# A nanobody against the helix and strands of glutaredoxin

The surface this nanobody covers on glutaredoxin has two parts: a helical stretch rich in acidic side chains, and neighbouring strands that present several aromatic rings. All structures here are predicted, and each edit's effect comes from comparing computed interfaces, with nothing measured.

Target sequence: MSDFDQVPGEEPQVDERPRVTVYVKPSGKGLPVCQGCKATLRKLDEAGIPHNKIIVHDDHLELIDELKREATALGVACEMPFVHVYYPATTDETTWFGYQPDKINKLKEDHS

Starting nanobody: QVQLVESGGGLVQPGRSLRLSCAASGYTSSFTYMAWYRQAPGKQRELVASIYLFGRTEYADSVKGRFTISRDNGKNTVYLQMNSLKPEDTAVYYCNVPDENYWGQGTQVTVSS

The two are predicted to dock like this:
């Protein structure tokens, strides 16, 4: 086992960084602005955290049902954005709704 | 078209660990719900652990604290880490994708002294 980018032992490789997916409302002409969506994406960009963006359209019924299930489990309203983080090294997953800069700051520590 | 292949079963002593894998092929979209079931001879198949689209998990009472369900970063493979194995965990373990109602062929786990 060699150092692939890190001290030897257990290797973190580039693909061991947390994977971040941001679910957002549609945007554009005639649509309300999702301020939390914009703030979250901007904060992630400024922190240099790679992420995927998924636009949740009204006809994505199964996805919407899963989002509502998650909001219920967390005891919060299902209000965008929704962020899902997968940690490849531990296979842990975590989620939150809304703009939460403290959680994004934590991700920056994990990416650096 | 969709196939599920379980692996990682075997014969182990009580107190040892095994890690089961369920690899999906022919299935290129994200998973919404995956589960592990087990069936001992002469018994009904029972739910062991579930993992939802965003990683929320649920466990049968008999395995809580000992078993952990997880999935890889591509979400095409689901794992069942089985610690502190007991003889009563002896069964054929199956994975399942309920939205597609697909089942794997099963992998045998035998826990015996």
């Amino acid at each position: 086992m060699s150092d692939f980018d890190q001290v030897p032992g257990e290797e973190p490789q580039v693909d061991e960084r947390p994977r971040v997916t941001v679910y957002v409302k549609p945007s554009g002409k005639g649509l309300p602005v999702c301020q939390g969506c914009k703030a979250t994406l901007r904060k992630l960009d400024e922190a240099g955290i790679p992420h995927n963006k998924i636009i949740v359209h009204d006809d994505h019924l199964e996805l919407i049902d899963e989002l509502k299930r998650e909001a219920t489990a967390l005891g919060v309203a299902c209000e965008m954005p929704f962020v899902h983080v997968y940690y490849p090294a531990t296979t842990d997953e975590t989620t939150w709704f809304g703009y939460q800069p403290d959680k994004i700051n934590k991700l920056k520590e994990d990416h650096s | 078209q969709v196939q599920l292949v379980e692996s990682g079963g075997g014969l182990v002593q009580p107190g040892r660990s095994l890690r089961l894998s369920c690899a999906a092929s022919g299935y290129t979209s994200s998973f919404t719900y995956m589960a592990w079931y087990r069936q001992a001879p002469g018994k009904q198949r029972e739910l062991v652990a579930s993992i939802y689209l965003f990683g929320r998990t649920e466990y049968a009472d008999s395995v809580k604290g000992r078993f952990t369900i997880s999935r890889d970063n591509g979400k095409n493979t689901v794992y069942l880490q089985m610690n502190s194995l007991k003889p009563e965990d002896t069964a054929v373990y199956y994975c399942n994708v309920p939205d597609e109602n697909y089942w794997g062929q099963g992998t045998q786990v035998t826990v015996s002294s």

Numbering runs sequentially along each chain, with no antibody scheme. Each round edits the best design so far, called the reference.

At the start, the binder's CDR2 loop supplies most contacts. Its Phe54 nestles among the target's Tyr23, Glu66, Leu67, Glu70, Phe82 and His84. Binder Tyr52 rests on target Arg69, Leu53 on Glu66, and Arg56 forms a salt bridge with Glu70. The framework reaches the target's Tyr86 and Glu93.

## CDR2 and its flanking loops

Round 1. Introducing Y52L and D99S into the binder lowers its predicted affinity. Tyr52 loses the flat ring that lay against target Arg69, while Asp99 in CDR3 had no stable contact. The variant has no reliable pose, so missing ring packing is only a possible cause.

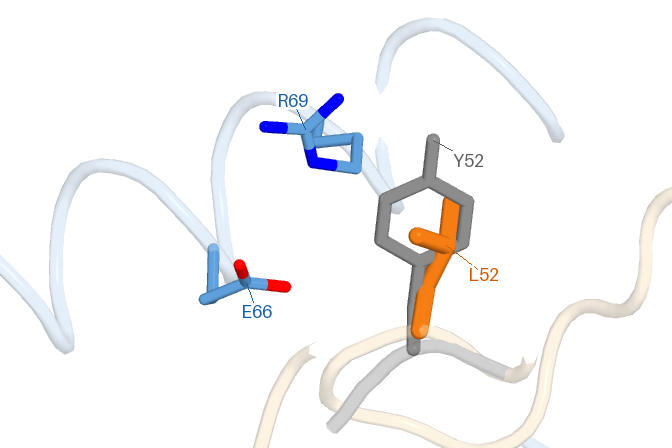
Y52L laid onto the earlier pose near Glu66 and Arg69, with the old side chain gray, the new one orange and target residues blue. Dashes in these pictures mark polar contacts in a single prediction; some don't hold up in repeat predictions, and the text doesn't count them.

Round 2. When introduced together, F31G and D99S impair modelled binding. Neither Phe31 in CDR1 nor Asp99 touched the target consistently, and the variant finds no dependable placement. Contacts do not explain this loss.

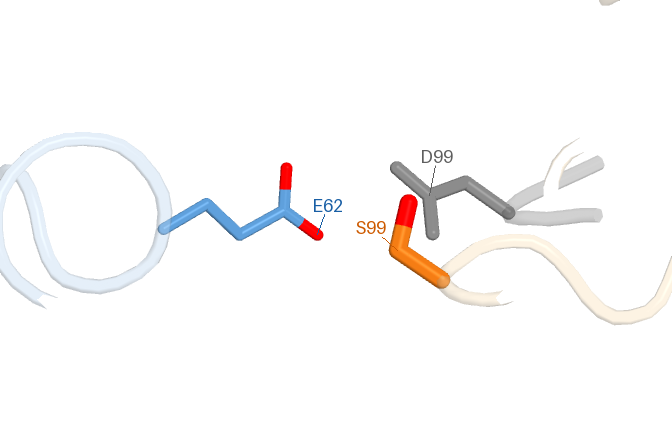
D99S beside target Glu62.

Round 3. Computed against the reference, T32I with Y52L comes out negative for binding. Thr32 in CDR1 had no lasting partner, so the ring on target Arg69 is again the one known contact at stake. The pose is uncertain.

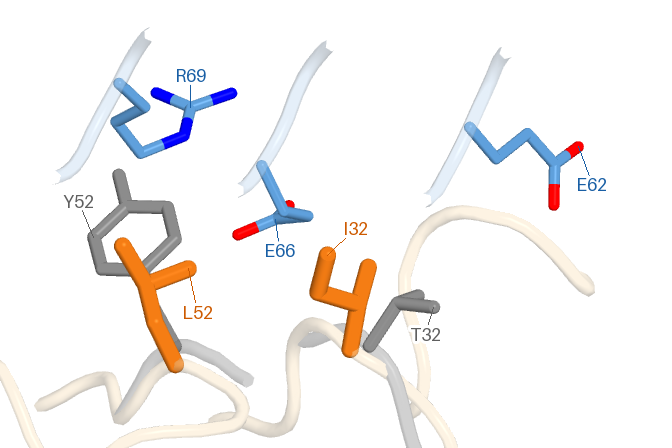
Y52L and T32I laid onto the earlier pose near target Glu62, Glu66 and Arg69.

Round 4. If Y27Q, T32I and Y52L are introduced, the predicted verdict is impairment. Tyr27 in CDR1 had no firm hold on the target, and adding its replacement to the previous pair restores no reliable pose. Leu52 is a recurring suspect, though never tested alone.

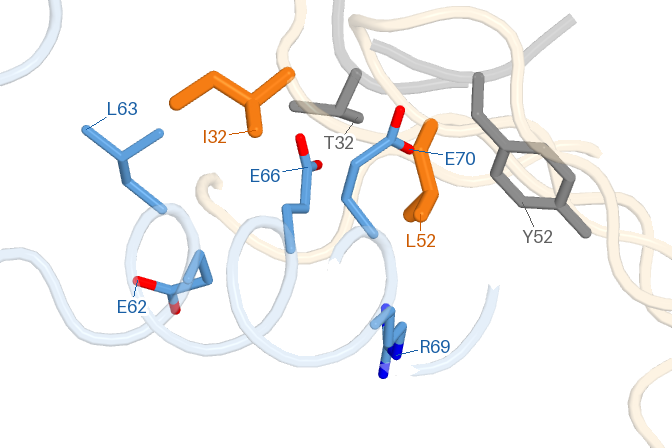
Y52L and T32I near target Glu62, Glu66, Arg69 and Glu70.

Round 5. With R56N applied, binding is expected to be reduced. Arg56 paired with target Glu70 and leaned on Ala73. Asparagine is short and neutral and cannot make that salt bridge, which plausibly explains why the model no longer settles on a pose.

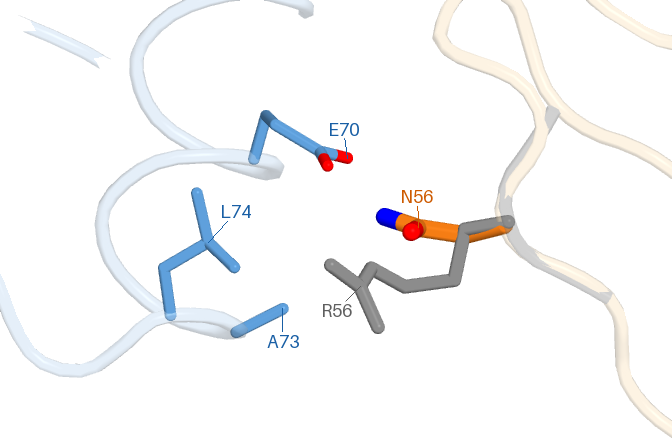
R56N laid onto the earlier pose beside target Glu70, Ala73 and Leu74.

Round 6. It would seem that Y52N, F54V and G55Y leave predicted affinity lower. They remove the ring on target Arg69, shrink the deeply packed Phe54, and add bulk at Gly55, whose backbone bonded to target Glu93. Any of these could account for the unresolved pose.

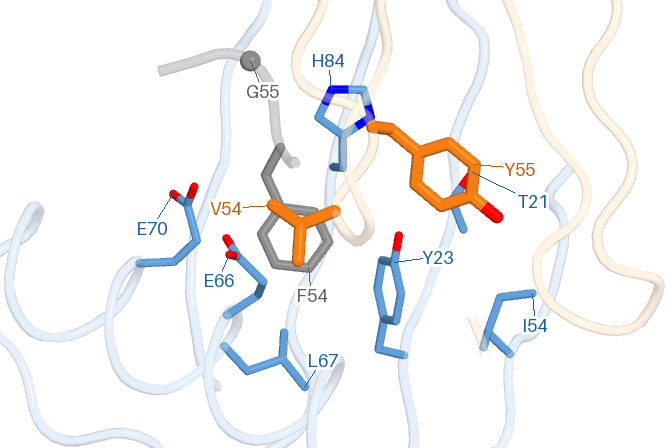
F54V and G55Y among target residues including Tyr23, Leu67, Glu70 and His84.

## The acidic stretch of the helix

Round 7. Introducing T32I, L53M and D99S raises predicted affinity, and all three enter the reference. Ser99 gains a hydrogen bond to target Glu62, a carboxylate that aspartate would tend to repel. Met53 packs against Glu66 as leucine did, Ile32 makes no stable contact, and binder Phe31 now reaches target His84 and Tyr86. No edit can take sole credit, but T32I and D99S show that members of losing combinations can succeed in other company.

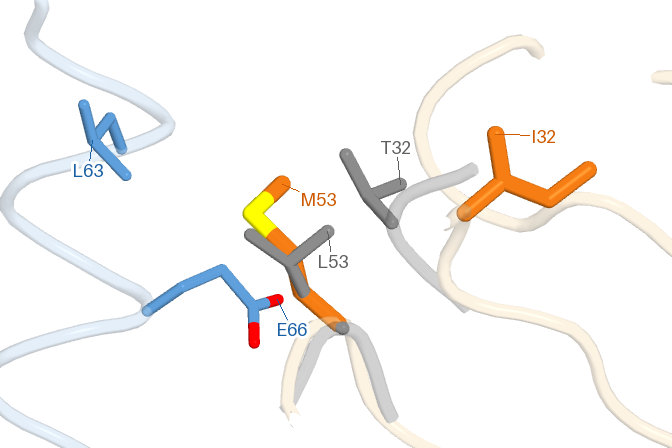
L53M and T32I near target Leu63 and Glu66.

Round 8. When introduced into this new reference, S99N severely impairs modelled binding. Ser99 was bonded to target Glu62, and the variant has no trustworthy pose. Asparagine can also donate hydrogen bonds, so serine's small size or geometry may be what matters.

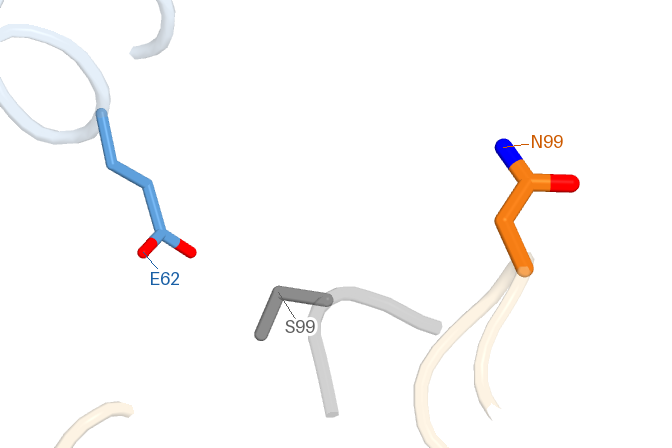
S99N laid onto the earlier pose beside target Glu62.

Round 9. The computed outcome of Y27Q, F31G and Y33S is positive for binding, and these CDR1 edits carry forward. Tyr33 only grazed target Glu66, whereas Ser33 hydrogen bonds to it, perhaps because the shorter side chain positions its hydroxyl better. Gly31 gives up the packing on His84 and Tyr86, and position 27 stays out of contact. In the framework, Asp72 gains a bond to target Tyr86 as Arg71 loses one.

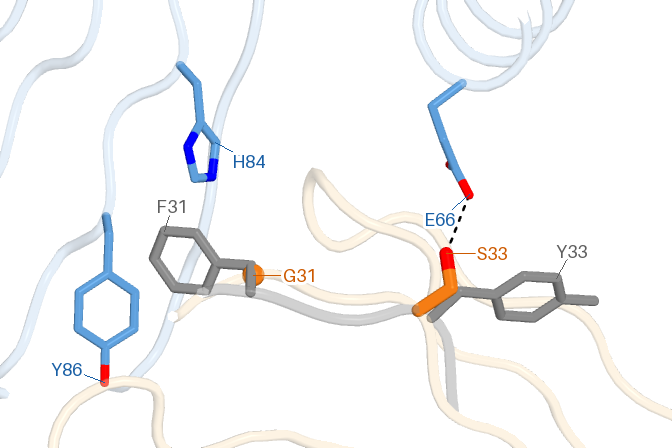
F31G and Y33S with target Glu66, His84 and Tyr86.

## Where the helix meets the strands

Round 10. If Y52W, M53K and F54N are introduced, the prediction is major impairment. The ring on target Arg69 grows, a charge replaces the methionine on Glu66, and a small polar amide replaces Phe54. No credible pose emerges. Emptying the largely hydrophobic Phe54 site is a likely cost, though the edits cannot be separated.

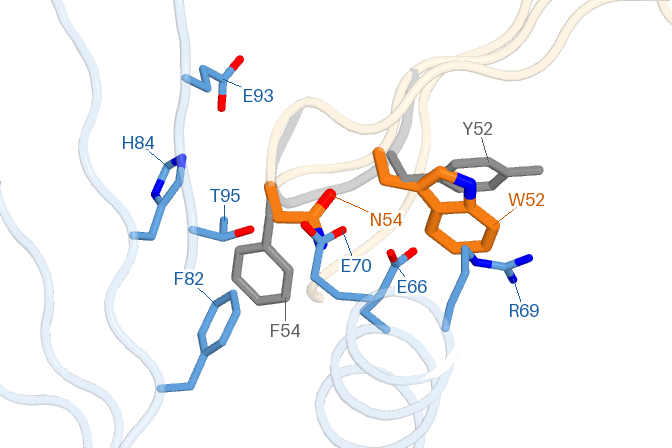
F54N and Y52W laid onto the earlier pose near target Arg69, Glu70, Phe82 and His84.

Round 11. With Y52R, F54Y and G55N applied, modelled binding is reduced. The binder shifts: Arg52 forms a salt bridge with target Glu66 but sits near the like charge of Arg69. Tyr54 leaves the phenylalanine's site for packing and hydrogen bonds at Glu93 and Thr95, while Asn55 only brushes Glu93, losing glycine's backbone bond. Binder Met53 moves from Glu66 to Glu70, and Ile32 meets Tyr23 and Glu66. The new contacts apparently fail to repay the old.

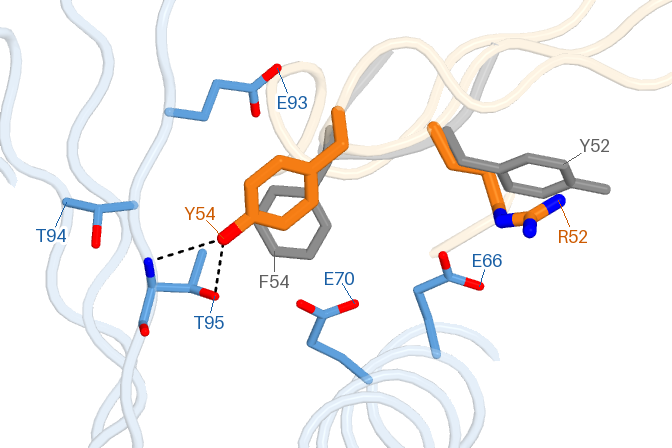
F54Y and Y52R near target Glu66, Glu70, Glu93 and Thr95, with the old binder laid onto the new pose.

## The rim around Glu62

Round 12. It would seem that I51V and E100G leave predicted affinity higher, and both join the reference. Position 51 has no stable contact before or after. Glu100 in CDR3 lay near target Glu62, so glycine probably relieves repulsion, although the pair is not tested apart. The pose shifts, with binder Ser29 bonding to Glu62 through side chain and backbone, and Ser33 adding a backbone bond to Glu66. The Met53 backbone bond to Glu66 disappears, as do the framework's salt bridge to Glu93 and hydrogen bond to Tyr86.

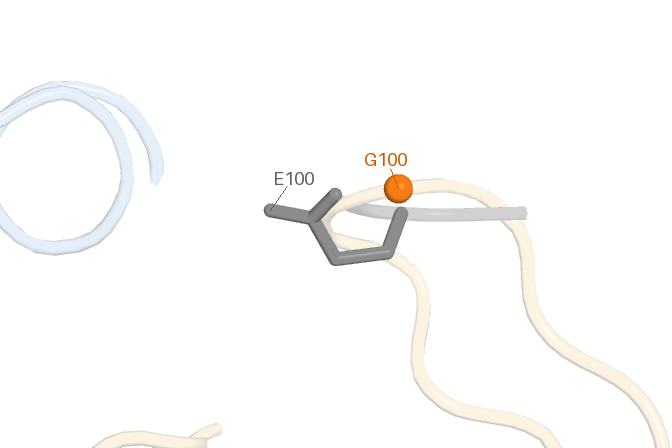
E100G, with the old binder laid onto the new pose and no target residue close enough to draw.

Round 13. Introducing S29I and S99Y sharply lowers predicted affinity. Ile29 loses both bonds to target Glu62. Ser99, by now bonded to target Asp65, becomes a tyrosine that merely rests on Glu62. The binder moves, losing Ser33's backbone bond to Glu66 and Arg56's contact with Leu74. Greasy bulk seems a poor substitute for small hydroxyls beside these carboxylates.

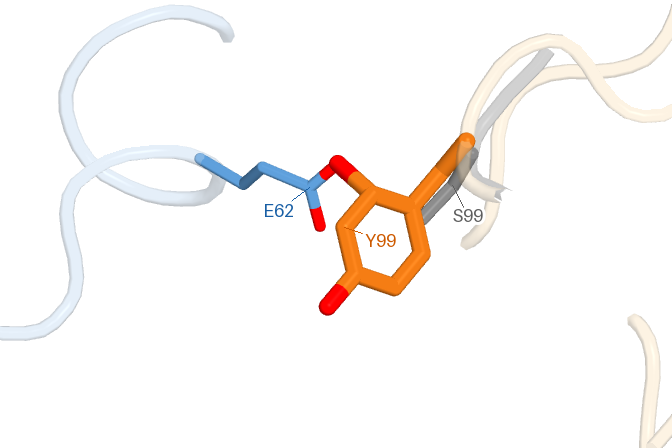
S99Y beside target Glu62, with the old binder laid onto the new pose.

## Along the helix toward Ala73 and Leu74

Round 14. When introduced alone, R56G greatly impairs modelled binding. Arginine offered a charge to target Glu70 and a long stem to Ala73 and Leu74. Glycine manages only a backbone bond to Glu70, and Ser99's bond to Asp65 also goes. As with asparagine, both charge and reach are missing.

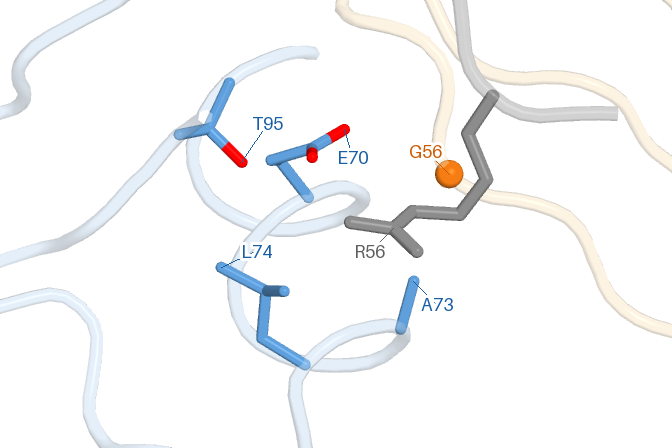
R56G near target Glu70, Ala73 and Leu74.

Round 15. Computed against the reference, S29G, F54P and P98K are strongly negative for binding. They remove the hydroxyl bonded to target Glu62, take away the central aromatic ring, and put a positive charge where Pro98 grazed target Arg69. With no dependable pose, the blame cannot be divided.

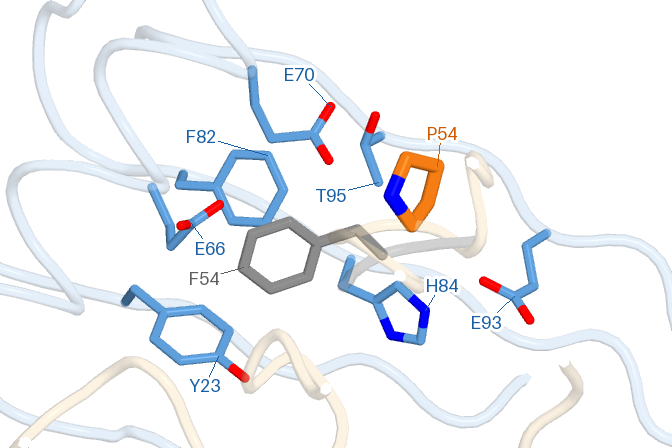
F54P among target residues including Tyr23, Glu70, Phe82 and His84.

Round 16. If S33P, Y52R and G55T are introduced, the expected verdict is severe impairment. Proline has neither the hydroxyl nor the backbone NH that could donate to target Glu66. Arginine replaces a ring lying on Arg69 and Ala73, risking repulsion, and threonine adds bulk where Gly55 skimmed Glu93. These remain inferences, since the pose is unresolved.

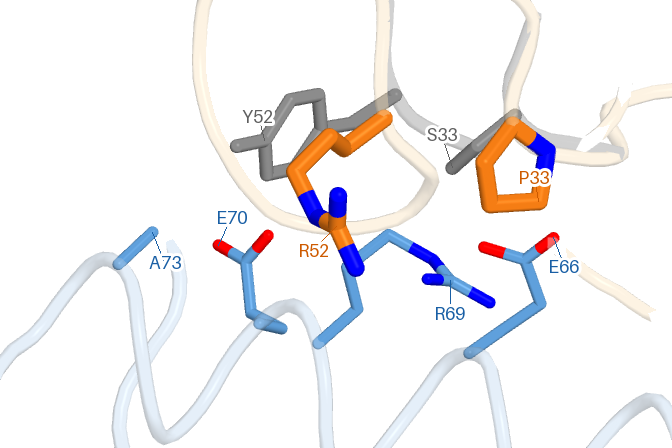
Y52R and S33P laid onto the earlier pose near target Glu66, Arg69 and Ala73.

Round 17. With T28V, S29D and R56Q applied, predicted binding is much reduced. Val28 loses threonine's faint touch on target Glu62, and Asp29 loses serine's bonds to it, as might be expected of two acids. Gln56 still meets Ala73 but lacks the Glu70 salt bridge and Leu74 packing. Ser99 also releases Asp65.

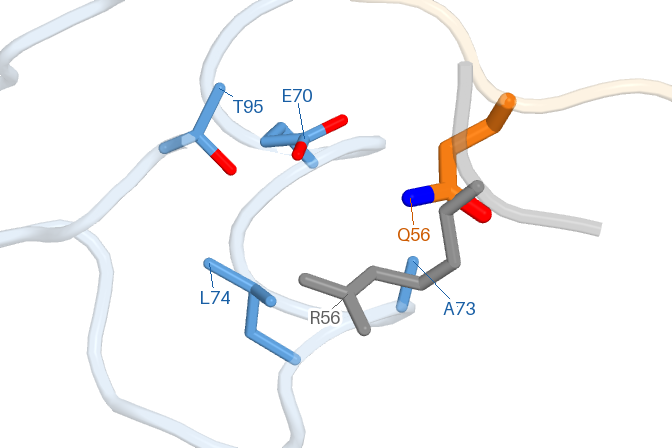
R56Q near target Glu70, Ala73 and Leu74.

Round 18. It would seem that Y52F leaves predicted affinity higher, and it becomes the reference. Phenylalanine packs against target Arg69 and Ala73 just as tyrosine did, so the contacts do not explain the gain. Perhaps the hydroxyl was paying to shed water without finding a partner.

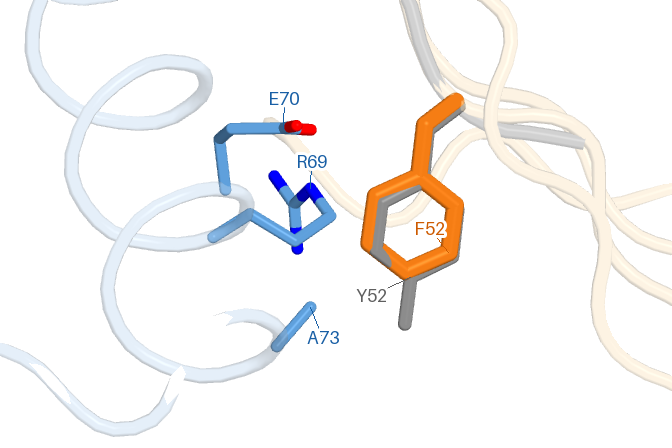
Y52F beside target Arg69, Glu70 and Ala73.

## What this surface asks of a binder

The best design combines Y27Q, F31G, T32I, Y33S, I51V, Y52F, L53M, D99S and E100G. It is predicted to bind far better than the start, with a confidently modelled interface.

Its sequence: QVQLVESGGGLVQPGRSLRLSCAASGQTSSGISMAWYRQAPGKQRELVASVFMFGRTEYADSVKGRFTISRDNGKNTVYLQMNSLKPEDTAVYYCNVPSGNYWGQGTQVTVSS

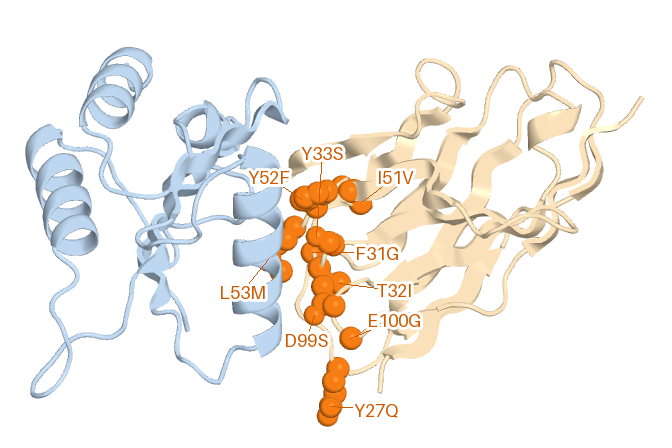
The whole final complex, with the target pale blue, the binder pale orange and side chains that differ from the start as orange spheres.

The predictions favor an aromatic core in CDR2. Binder Phe54 fills the site between the target's helix and strands, and Phe52 lies on Arg69 and Ala73, with Met53 packing on Glu66. Position 56 wants arginine, which pairs with Glu70 and covers Ala73 and Leu74. Every neutral replacement tried there fares worse.

Around that core, the predictions favor small hydrogen bond donors facing the target's acids: Ser29 for Glu62, Ser33 for Glu66 and Ser99 for Asp65, with Ile32 resting on Glu62. They argue against acidic residues near Glu62, larger replacements for these serines, and a positive charge beside Arg69. Variants that replace Phe54 or enlarge Gly55 also lose, though always alongside other edits, so those cautions are less certain than the case for keeping Arg56.